# Substitutions in a minibinder against a type II secretion protein

The target was a bacterial type II secretion system protein E domain-containing protein.

Target sequence: MVLSTLHTNDSASAVTRLVDMGIEPFLVASSLTAVIAQRLVRRLCFDCRVPYSPSPEQWREIGLAGSPSGSFYQAPGCPACMSTGYRGRAGIFEILVVDDRLRALILTRADSEGIREHALARGMRTILASGAAKVREGITSVEEVLRVTREE

Starting binder sequence: PPDEVTVIVIKNEDDEDRNIFILSARGGVDTEELIEKVIDAVLENVEPEDPEELKELLEKAIRDV

Co-folded model of the target and the binder:
Amino acid sequence: MVLSTLHTNDSASAVTRLVDMGIEPFLVASSLTAVIAQRLVRRLCFDCRVPYSPSPEQWREIGLAGSPSGSFYQAPGCPACMSTGYRGRAGIFEILVVDDRLRALILTRADSEGIREHALARGMRTILASGAAKVREGITSVEEVLRVTREE
Amino acid sequence: PPDEVTVIVIKNEDDEDRNIFILSARGGVDTEELIEKVIDAVLENVEPEDPEELKELLEKAIRDV
């Protein structure tokens, strides 16, 4: 089933949106198991990608702490990728799992901020952190992660 | 009522790169069946992915509940 009219950008907001659409909170709390937010980024072309040293700005923009280390990748383009620098797509994910505490938050009609805070405290990896990992692995570029994670 | 797993896919009509998958289980659905249905739903709605990465993430997240 596809709900194309539901505007939500992250996993926690999707939970509150279900209640806002008129689904009884006790039904949401008792039946909801998980919410997965997915963003698709283009994969760097492995035939032409080249390493470079990350700048402090890029490091910070994708949420990494400390001083830049290792390599990021960019791709100038080649015949294999039809000069785009990219071939295929990869997913980055944020998985919100409903535990008993989260069910209690849903029952009391907590806002998305409260739900997100709980999920993060329990160890949910953000979409940005998922994207940053793929940048460090050389699977995609900083530009692709920023493209799908910025609200603007 | 029979056991069932429902996967609801929410797509942004203006941006196909942004998807939300909502997982709802009713009855005594086991973890393996839940994970299989989620993987199937993701693969039906997106370009080819590495399903083993997503499977591992789901297993870790659900097992810790």
């Amino acid at each position: 089933m596809v709900l194309s009219t539901l505007h939500t950008n992250d996993s926690a907001s999707a939970v509150t949106r279900l209640v806002d659409m008129g689904i009884e909170p006790f039904l949401v709390a008792s039946s909801l198991t998980a919410v997965i937010a997915q963003r698709l980024v283009r994969r760097l072309c492995f035939d032409c990608r080249v390493p470079y040293s990350p700048s402090p700005e890029q490091w910070r923009e994708i949420g990494l702490a400390g001083s830049p280390s290792g390599s990021f990748y960019q791709a100038p383009g080649c015949p294999a990728c039809m000069s785009t620098g990219y071939r295929g797509r990869a997913g980055i994910f944020e998985i919100l799992v409903v535990d008993d505490r989260l069910r209690a938050l849903i029952l009391t009609r907590a806002d998305s901020e409260g739900i997100r805070e709980h999920a993060l405290a329990r160890g949910m990896r953000t979409i940005l952190a998922s994207g940053a990992a793929k940048v460090r692995e050389g699977i995609t570029s900083v530009e692709e992660v920023l493209r799908v994670t910025r609200e603007e | 009522p029979p056991d069932e797993v429902t996967v609801i896919v929410i797509k942004n009509e203006d941006d196909e790169d942004r998807n939300i998958f909502i997982l709802s289980a009713r009855g005594g659905v086991d973890t393996e069946e839940l994970i299989e249905k989620v993987i199937d739903a993701v693969l039906e709605n997106v370009e080819p992915e590495d399903p083993e990465e997503l499977k591992e993430l789901l297993e870790k997240a659900i097992r810790d509940v």

Every structure and outcome here was computed, and none was measured.

## The second strand and first helix

Step 1 introduced L23V, and predicted binding was much stronger. On the binder's second strand, Leu23 had formed backbone hydrogen bonds with target Thr33 and Ala34 while resting against target Ala34 and Ile36. Valine kept all but the Ile36 contact, so the gain may reflect its compactness and preference for strands. This variant became the working design.

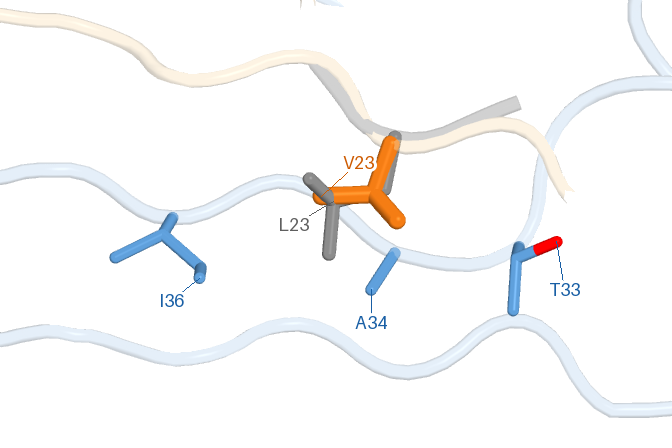
L23V beside target Thr33, Ala34 and Ile36, with the old side chain gray, the new one orange and target residues blue. Here and below, any dashes link polar atoms that lie close in one sampled model; the description keeps to bonds found in a majority of the models.

Step 2, I39T, improved predicted binding and was retained. Neither side chain at this first-helix position engaged the target consistently. Binder Ala25 newly settled against target Thr33, but the contacts offer no direct explanation.

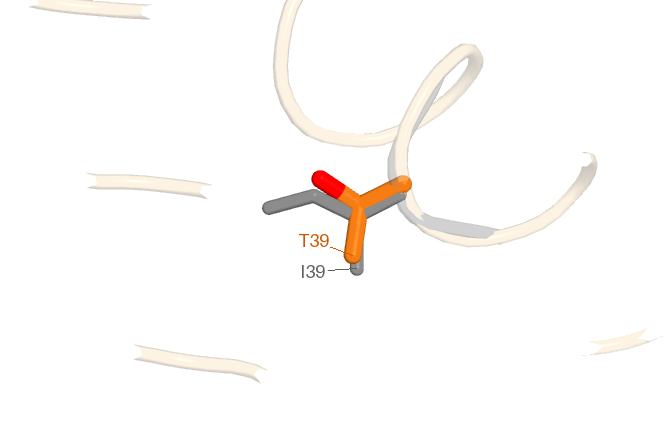
I39T, with no target residue near enough to draw.

In step 3, I20M + F21Y left predicted binding essentially unchanged. Binder Ile20 had touched target Ala37, and the longer methionine also reached target Thr8, Asp10, Ala14 and Val35. Tyrosine preserved the ring's packing against target Ile36 and Gln38 and added a hydrogen bond to the latter. Losses elsewhere, including binder Glu49's salt bridge to target Arg43, may have offset these gains. The pair was set aside.

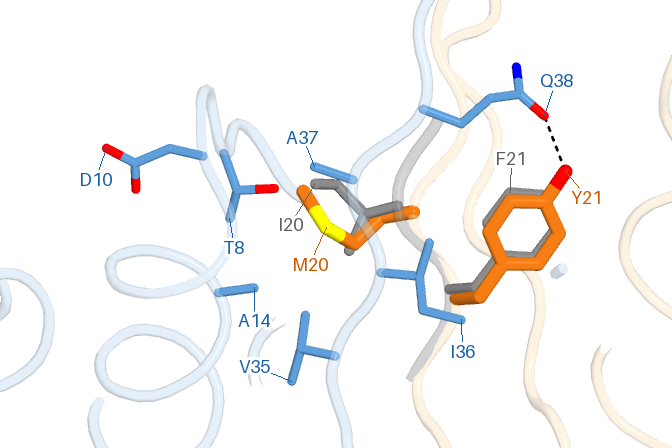
I20M + F21Y among target Thr8, Asp10, Ala14 and Val35 through Gln38.

Step 4 combined I20M + F21Y + V42I + P48V and was predicted to bind better. The strand substitutions repeated their earlier contacts. In the binder's first helix, Ile42 reached target Ile36 as well as Phe93, which valine had already touched, while the loop's Val48 grazed target Gly91. Since the strand pair alone had been neutral, the gain probably required V42I, P48V or both. All four entered the working design.

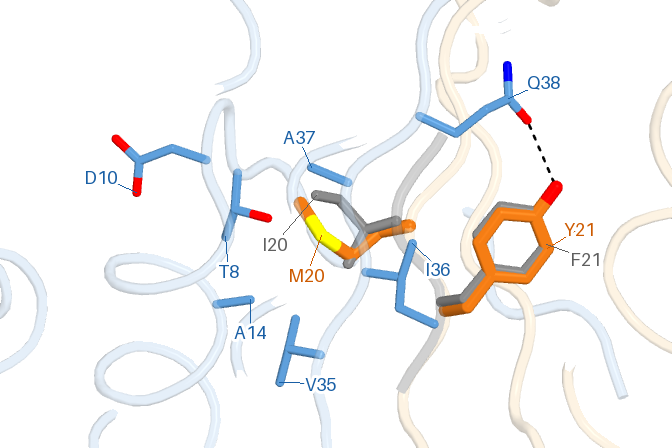
I20M + F21Y from step 4, with target Thr8, Asp10, Ala14 and Val35 through Gln38.

With A41V in step 5, predicted binding stayed about level. Neither residue at this first-helix site had a stable target partner, and alanine was kept.

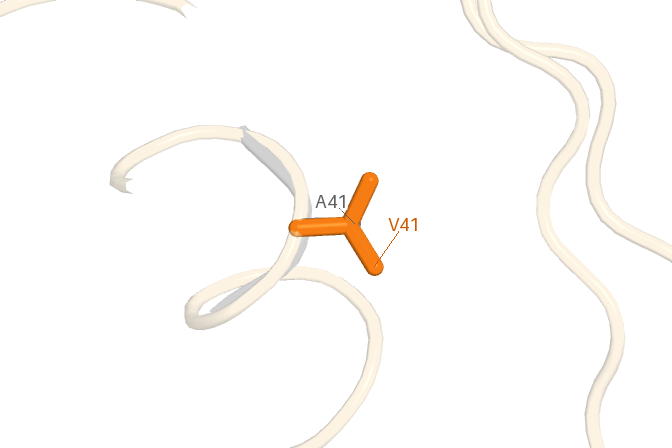
A41V, with no target residue within drawing range.

## The loops and neighboring strand positions

Step 6, E13P + R18K, made little difference to predicted binding. Proline exchanged a glancing contact with target Ser4 for packing against target His7. Lysine lost arginine's hydrogen bond to the backbone of target Val148, leaned on that residue instead, and still placed a positive charge near target Arg39. Neither substitution was adopted.

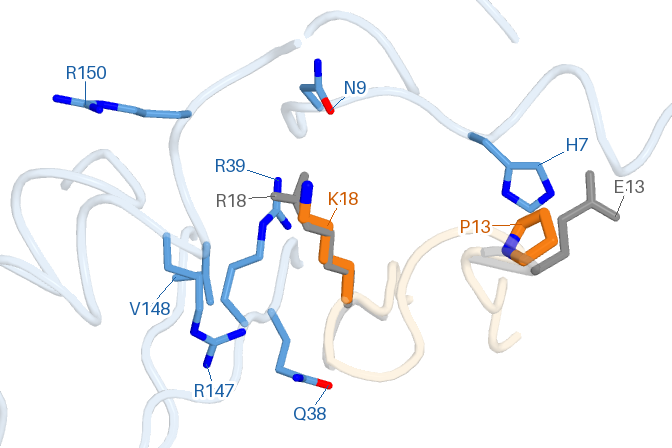
E13P + R18K near target residues including His7, Arg39 and Val148.

Step 7 brought R18M + V23M + A61N + V65I, and predicted binding was far weaker. The variant could not be placed reliably, leaving its contacts unknown. Methionine may have undone valine's advantage beside target Ala34, and polar asparagine may have suited target Ile95 less well than binder Ala61 had. No single cause was isolated, and the set was dropped.

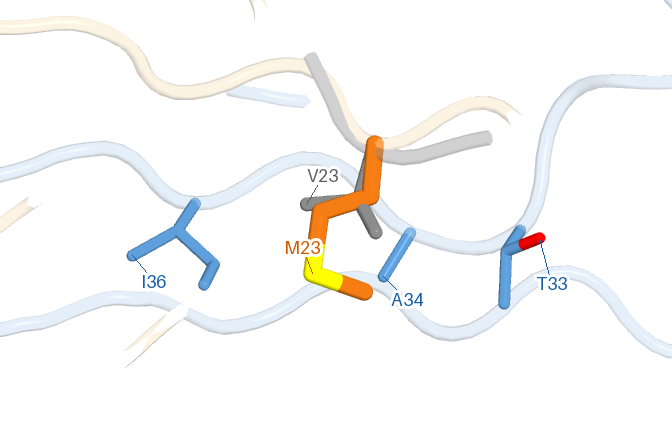
V23M with target Thr33, Ala34 and Ile36.

The variant in step 8, V23P + E53L, was predicted to bind much worse and was discarded. No dependable bound arrangement emerged. Proline lacks an amide hydrogen and probably disturbed the backbone pairing with target Thr33 and Ala34. Leucine, meanwhile, could not replace the salt bridge from binder Glu53 to target Lys134, so either substitution may have contributed.

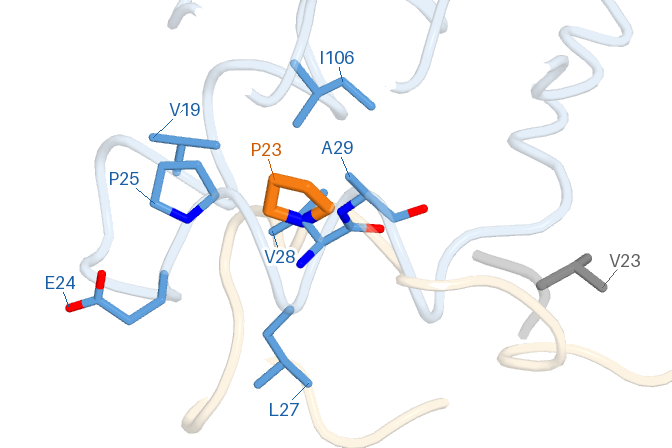
V23P, with the variant superimposed on the earlier design's pose and target residues including Glu24, Pro25 and Val28.

Step 9 tested D50E, with predicted binding effectively unchanged. The longer loop side chain kept its negative charge but only brushed target Arg43, where aspartate had lacked a lasting contact. The working design stayed as it was.

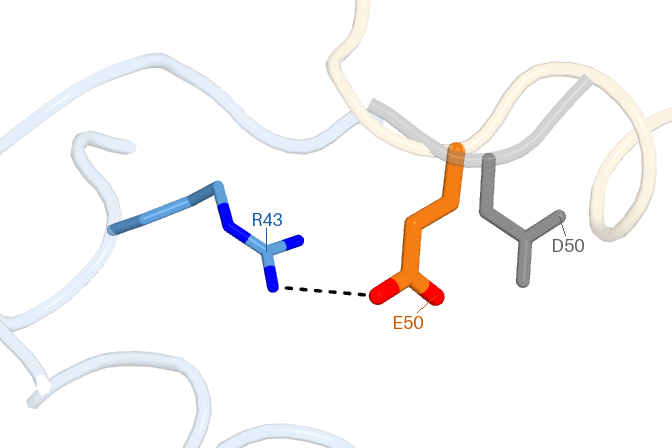
D50E beside target Arg43.

After Y21F in step 10, predicted binding was about the same. Removing the hydroxyl cost a hydrogen bond to target Gln38, but the ring still lay against target Ile36 and Gln38, and binder Glu49 regained its salt bridge to target Arg43. The hydroxyl thus appeared dispensable, although tyrosine remained in the working design.

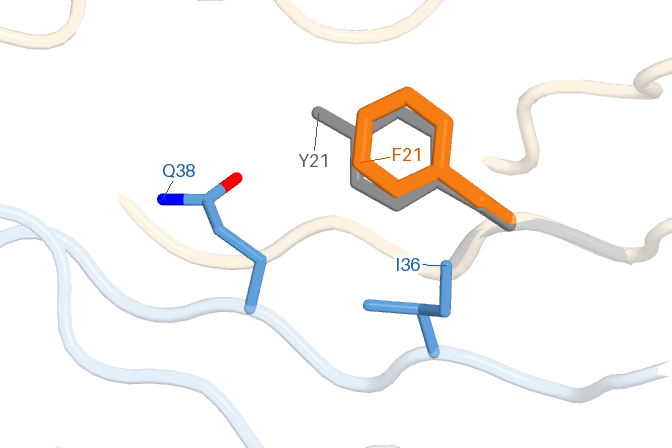
Y21F beside target Ile36 and Gln38.

Step 11, N12D + R18K + D50E + L54I, was superior by the computed score. Binder Asp12 and Glu50 lightly touched target His7 and Arg43, respectively, and binder Lys18 hydrogen-bonded to target Asn9 instead of Val148. Isoleucine preserved leucine's contact with target Phe93, while binder Val48 gained packing against target Arg89 and Ala90. R18K and D50E had appeared in neutral variants before, but credit could not be assigned individually. All four were carried forward.

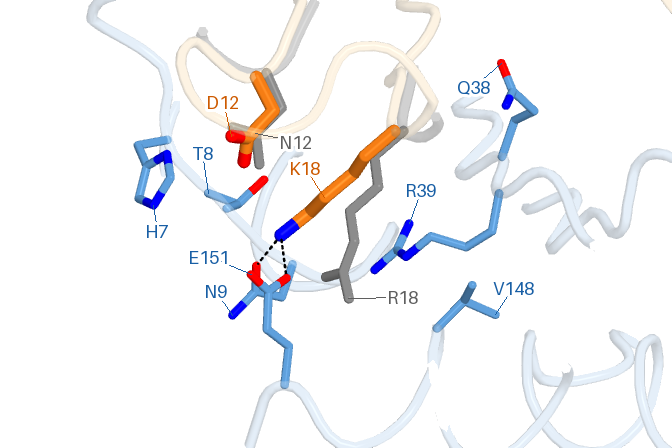
N12D + R18K near target residues including His7, Asn9 and Arg39.

## The helices and the middle of the second strand

In step 12, Y21V + I42Q + V46M + E49I sharply reduced predicted binding. Binder Val21 kept the backbone pairing with target Ile36 but lost the ring's packing. Binder Gln42 and Met46 gave up their predecessors' contacts, including those with target Phe93 and Leu40. Binder Ile49 lost glutamate's contacts with target Arg43, Gly88 and Arg89, and the binder shifted. The combined loss of anchoring points probably explains the result, and the set was rejected.

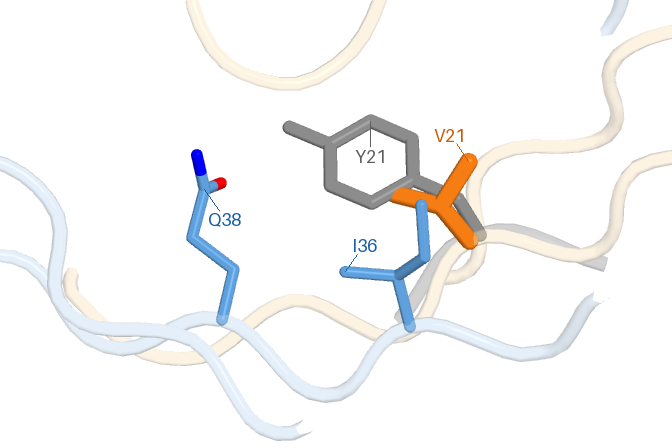
Y21V with target Ile36 and Gln38.

Step 13 paired E13P + I62L, and predicted binding was stronger. Proline gave up a faint contact with target Ser4. In the binder's second helix, Leu62 skimmed target Ala34 as well as Val97, which isoleucine had also grazed, and binder Val65 moved from target Val97 to Thr33. These small changes do not clearly explain the gain. Both substitutions joined the working design.

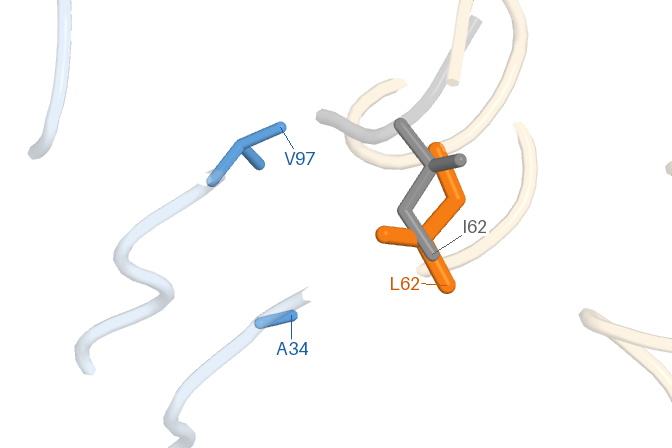
I62L near target Ala34 and Val97.

Step 14, D40E, left predicted binding much as before. Neither acidic side chain held a contact with the target from this first-helix position, and aspartate stayed.

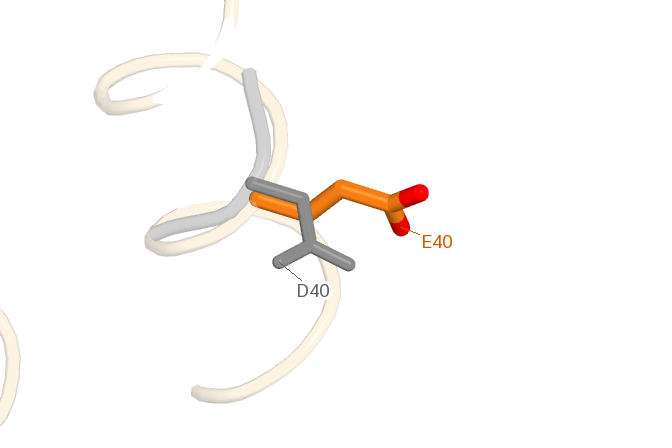
D40E, with no target residue close enough to show.

With M20A + I22P + E47K + L58K, step 15 was far inferior by the computed score and was not kept. Its placement was too uncertain to assign contacts. Alanine removed most of a broadly packed side chain, and proline may have distorted the strand beside target Val35. The lysines put positive charge at sites formerly near target Arg89 and the hydrophobic target residues Ile36 and Ile95. Any of these could have mattered.

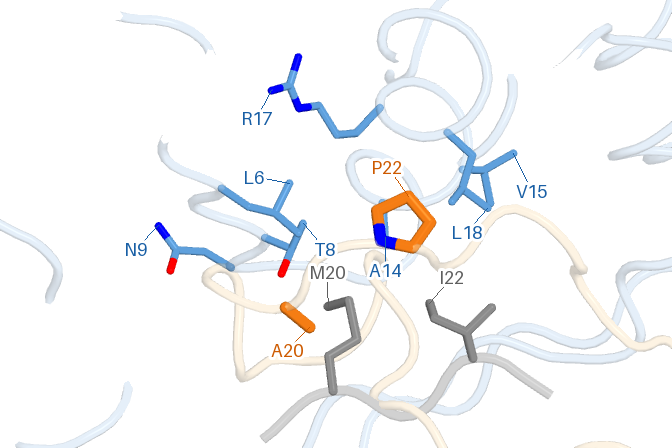
M20A + I22P, with the variant overlaid on the earlier design's pose and target residues including Thr8, Ala14 and Leu18.

Step 16 introduced I22L + K37Y, and predicted binding was greatly reduced. Leucine kept isoleucine's contact with target Val35 and added target Leu18, while binder position 37 remained without a regular partner. However, the binder moved, separating its Leu57 from target Ile95 and its Val65 from target Thr33. Isoleucine's shape may suit the strand better, though an indirect effect of tyrosine cannot be excluded. Neither substitution was retained.

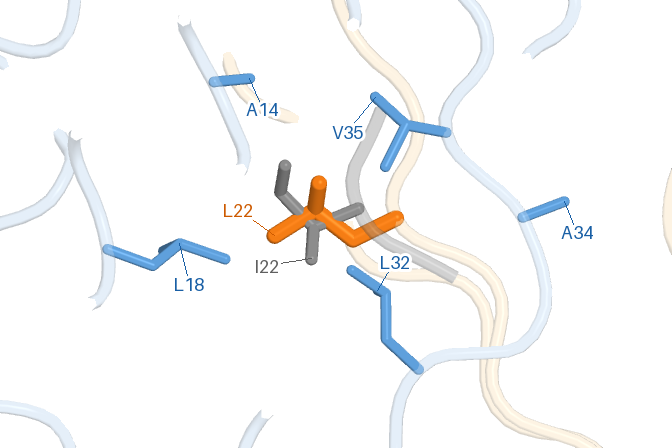
I22L among target Ala14, Leu18, Leu32, Ala34 and Val35.

In step 17, the Y21L variant was predicted to bind worse. Leucine maintained the backbone pairing with target Ile36 but lost the packing against target Ile36 and Gln38, along with the hydroxyl's hydrogen bond. Binder Asp17 and Asn19 also lost hydrogen bonds to target Gln38. Because phenylalanine had been tolerated, the flat aromatic ring seems to be the important feature. Tyrosine was kept.

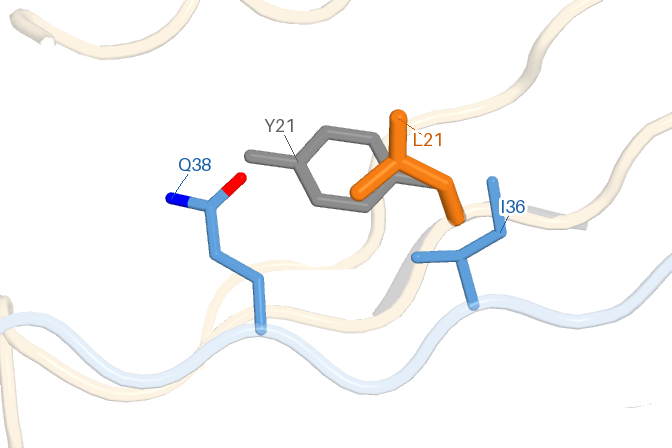
Y21L beside target Ile36 and Gln38.

## The whole interface

The best design was the one reached in step 13, with predicted binding far stronger than at the start. It carried N12D + E13P + R18K + I20M + F21Y + L23V + I39T + V42I + P48V + D50E + L54I + I62L.

Final binder sequence: PPDEVTVIVIKDPDDEDKNMYIVSARGGVDTEELIEKVTDAILENVEVEEPEEIKELLEKALRDV

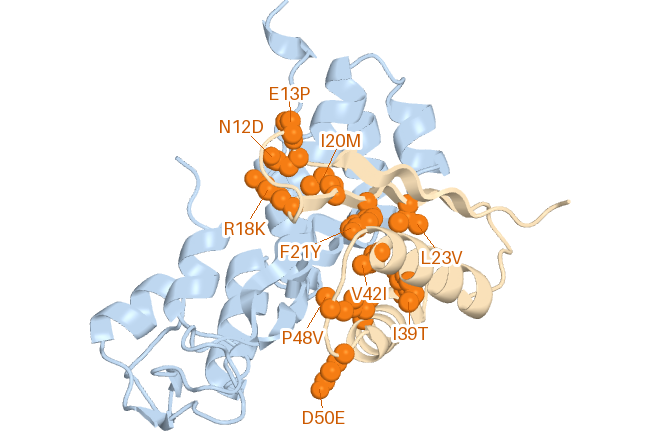
The final complex, with the target pale blue, the binder pale orange and side chains that differ from the start as orange spheres.

The predictions favor a binder whose residues 17 to 25 hydrogen-bond through their backbone along target Thr33 to Leu40. The clearest side-chain preferences are compact valine at binder position 23 and an aromatic ring at 21. Methionine at 20 and isoleucine at 22 fit this arrangement, though neither was tested alone.

Around that strand, the favored design sets hydrophobic binder residues 42, 54, 57 and 61 against the patch formed by target Phe93 and Ile95, and binder Val46 against target Leu40. Acidic binder residues 17, 50 and 53 meet target Arg89, Arg43 and Lys134, respectively.

The predictions argue against losing the ring at binder position 21. Less directly, because these substitutions came in groups, they disfavor proline within the pairing strand and polar or charged side chains on the helices' hydrophobic contact faces.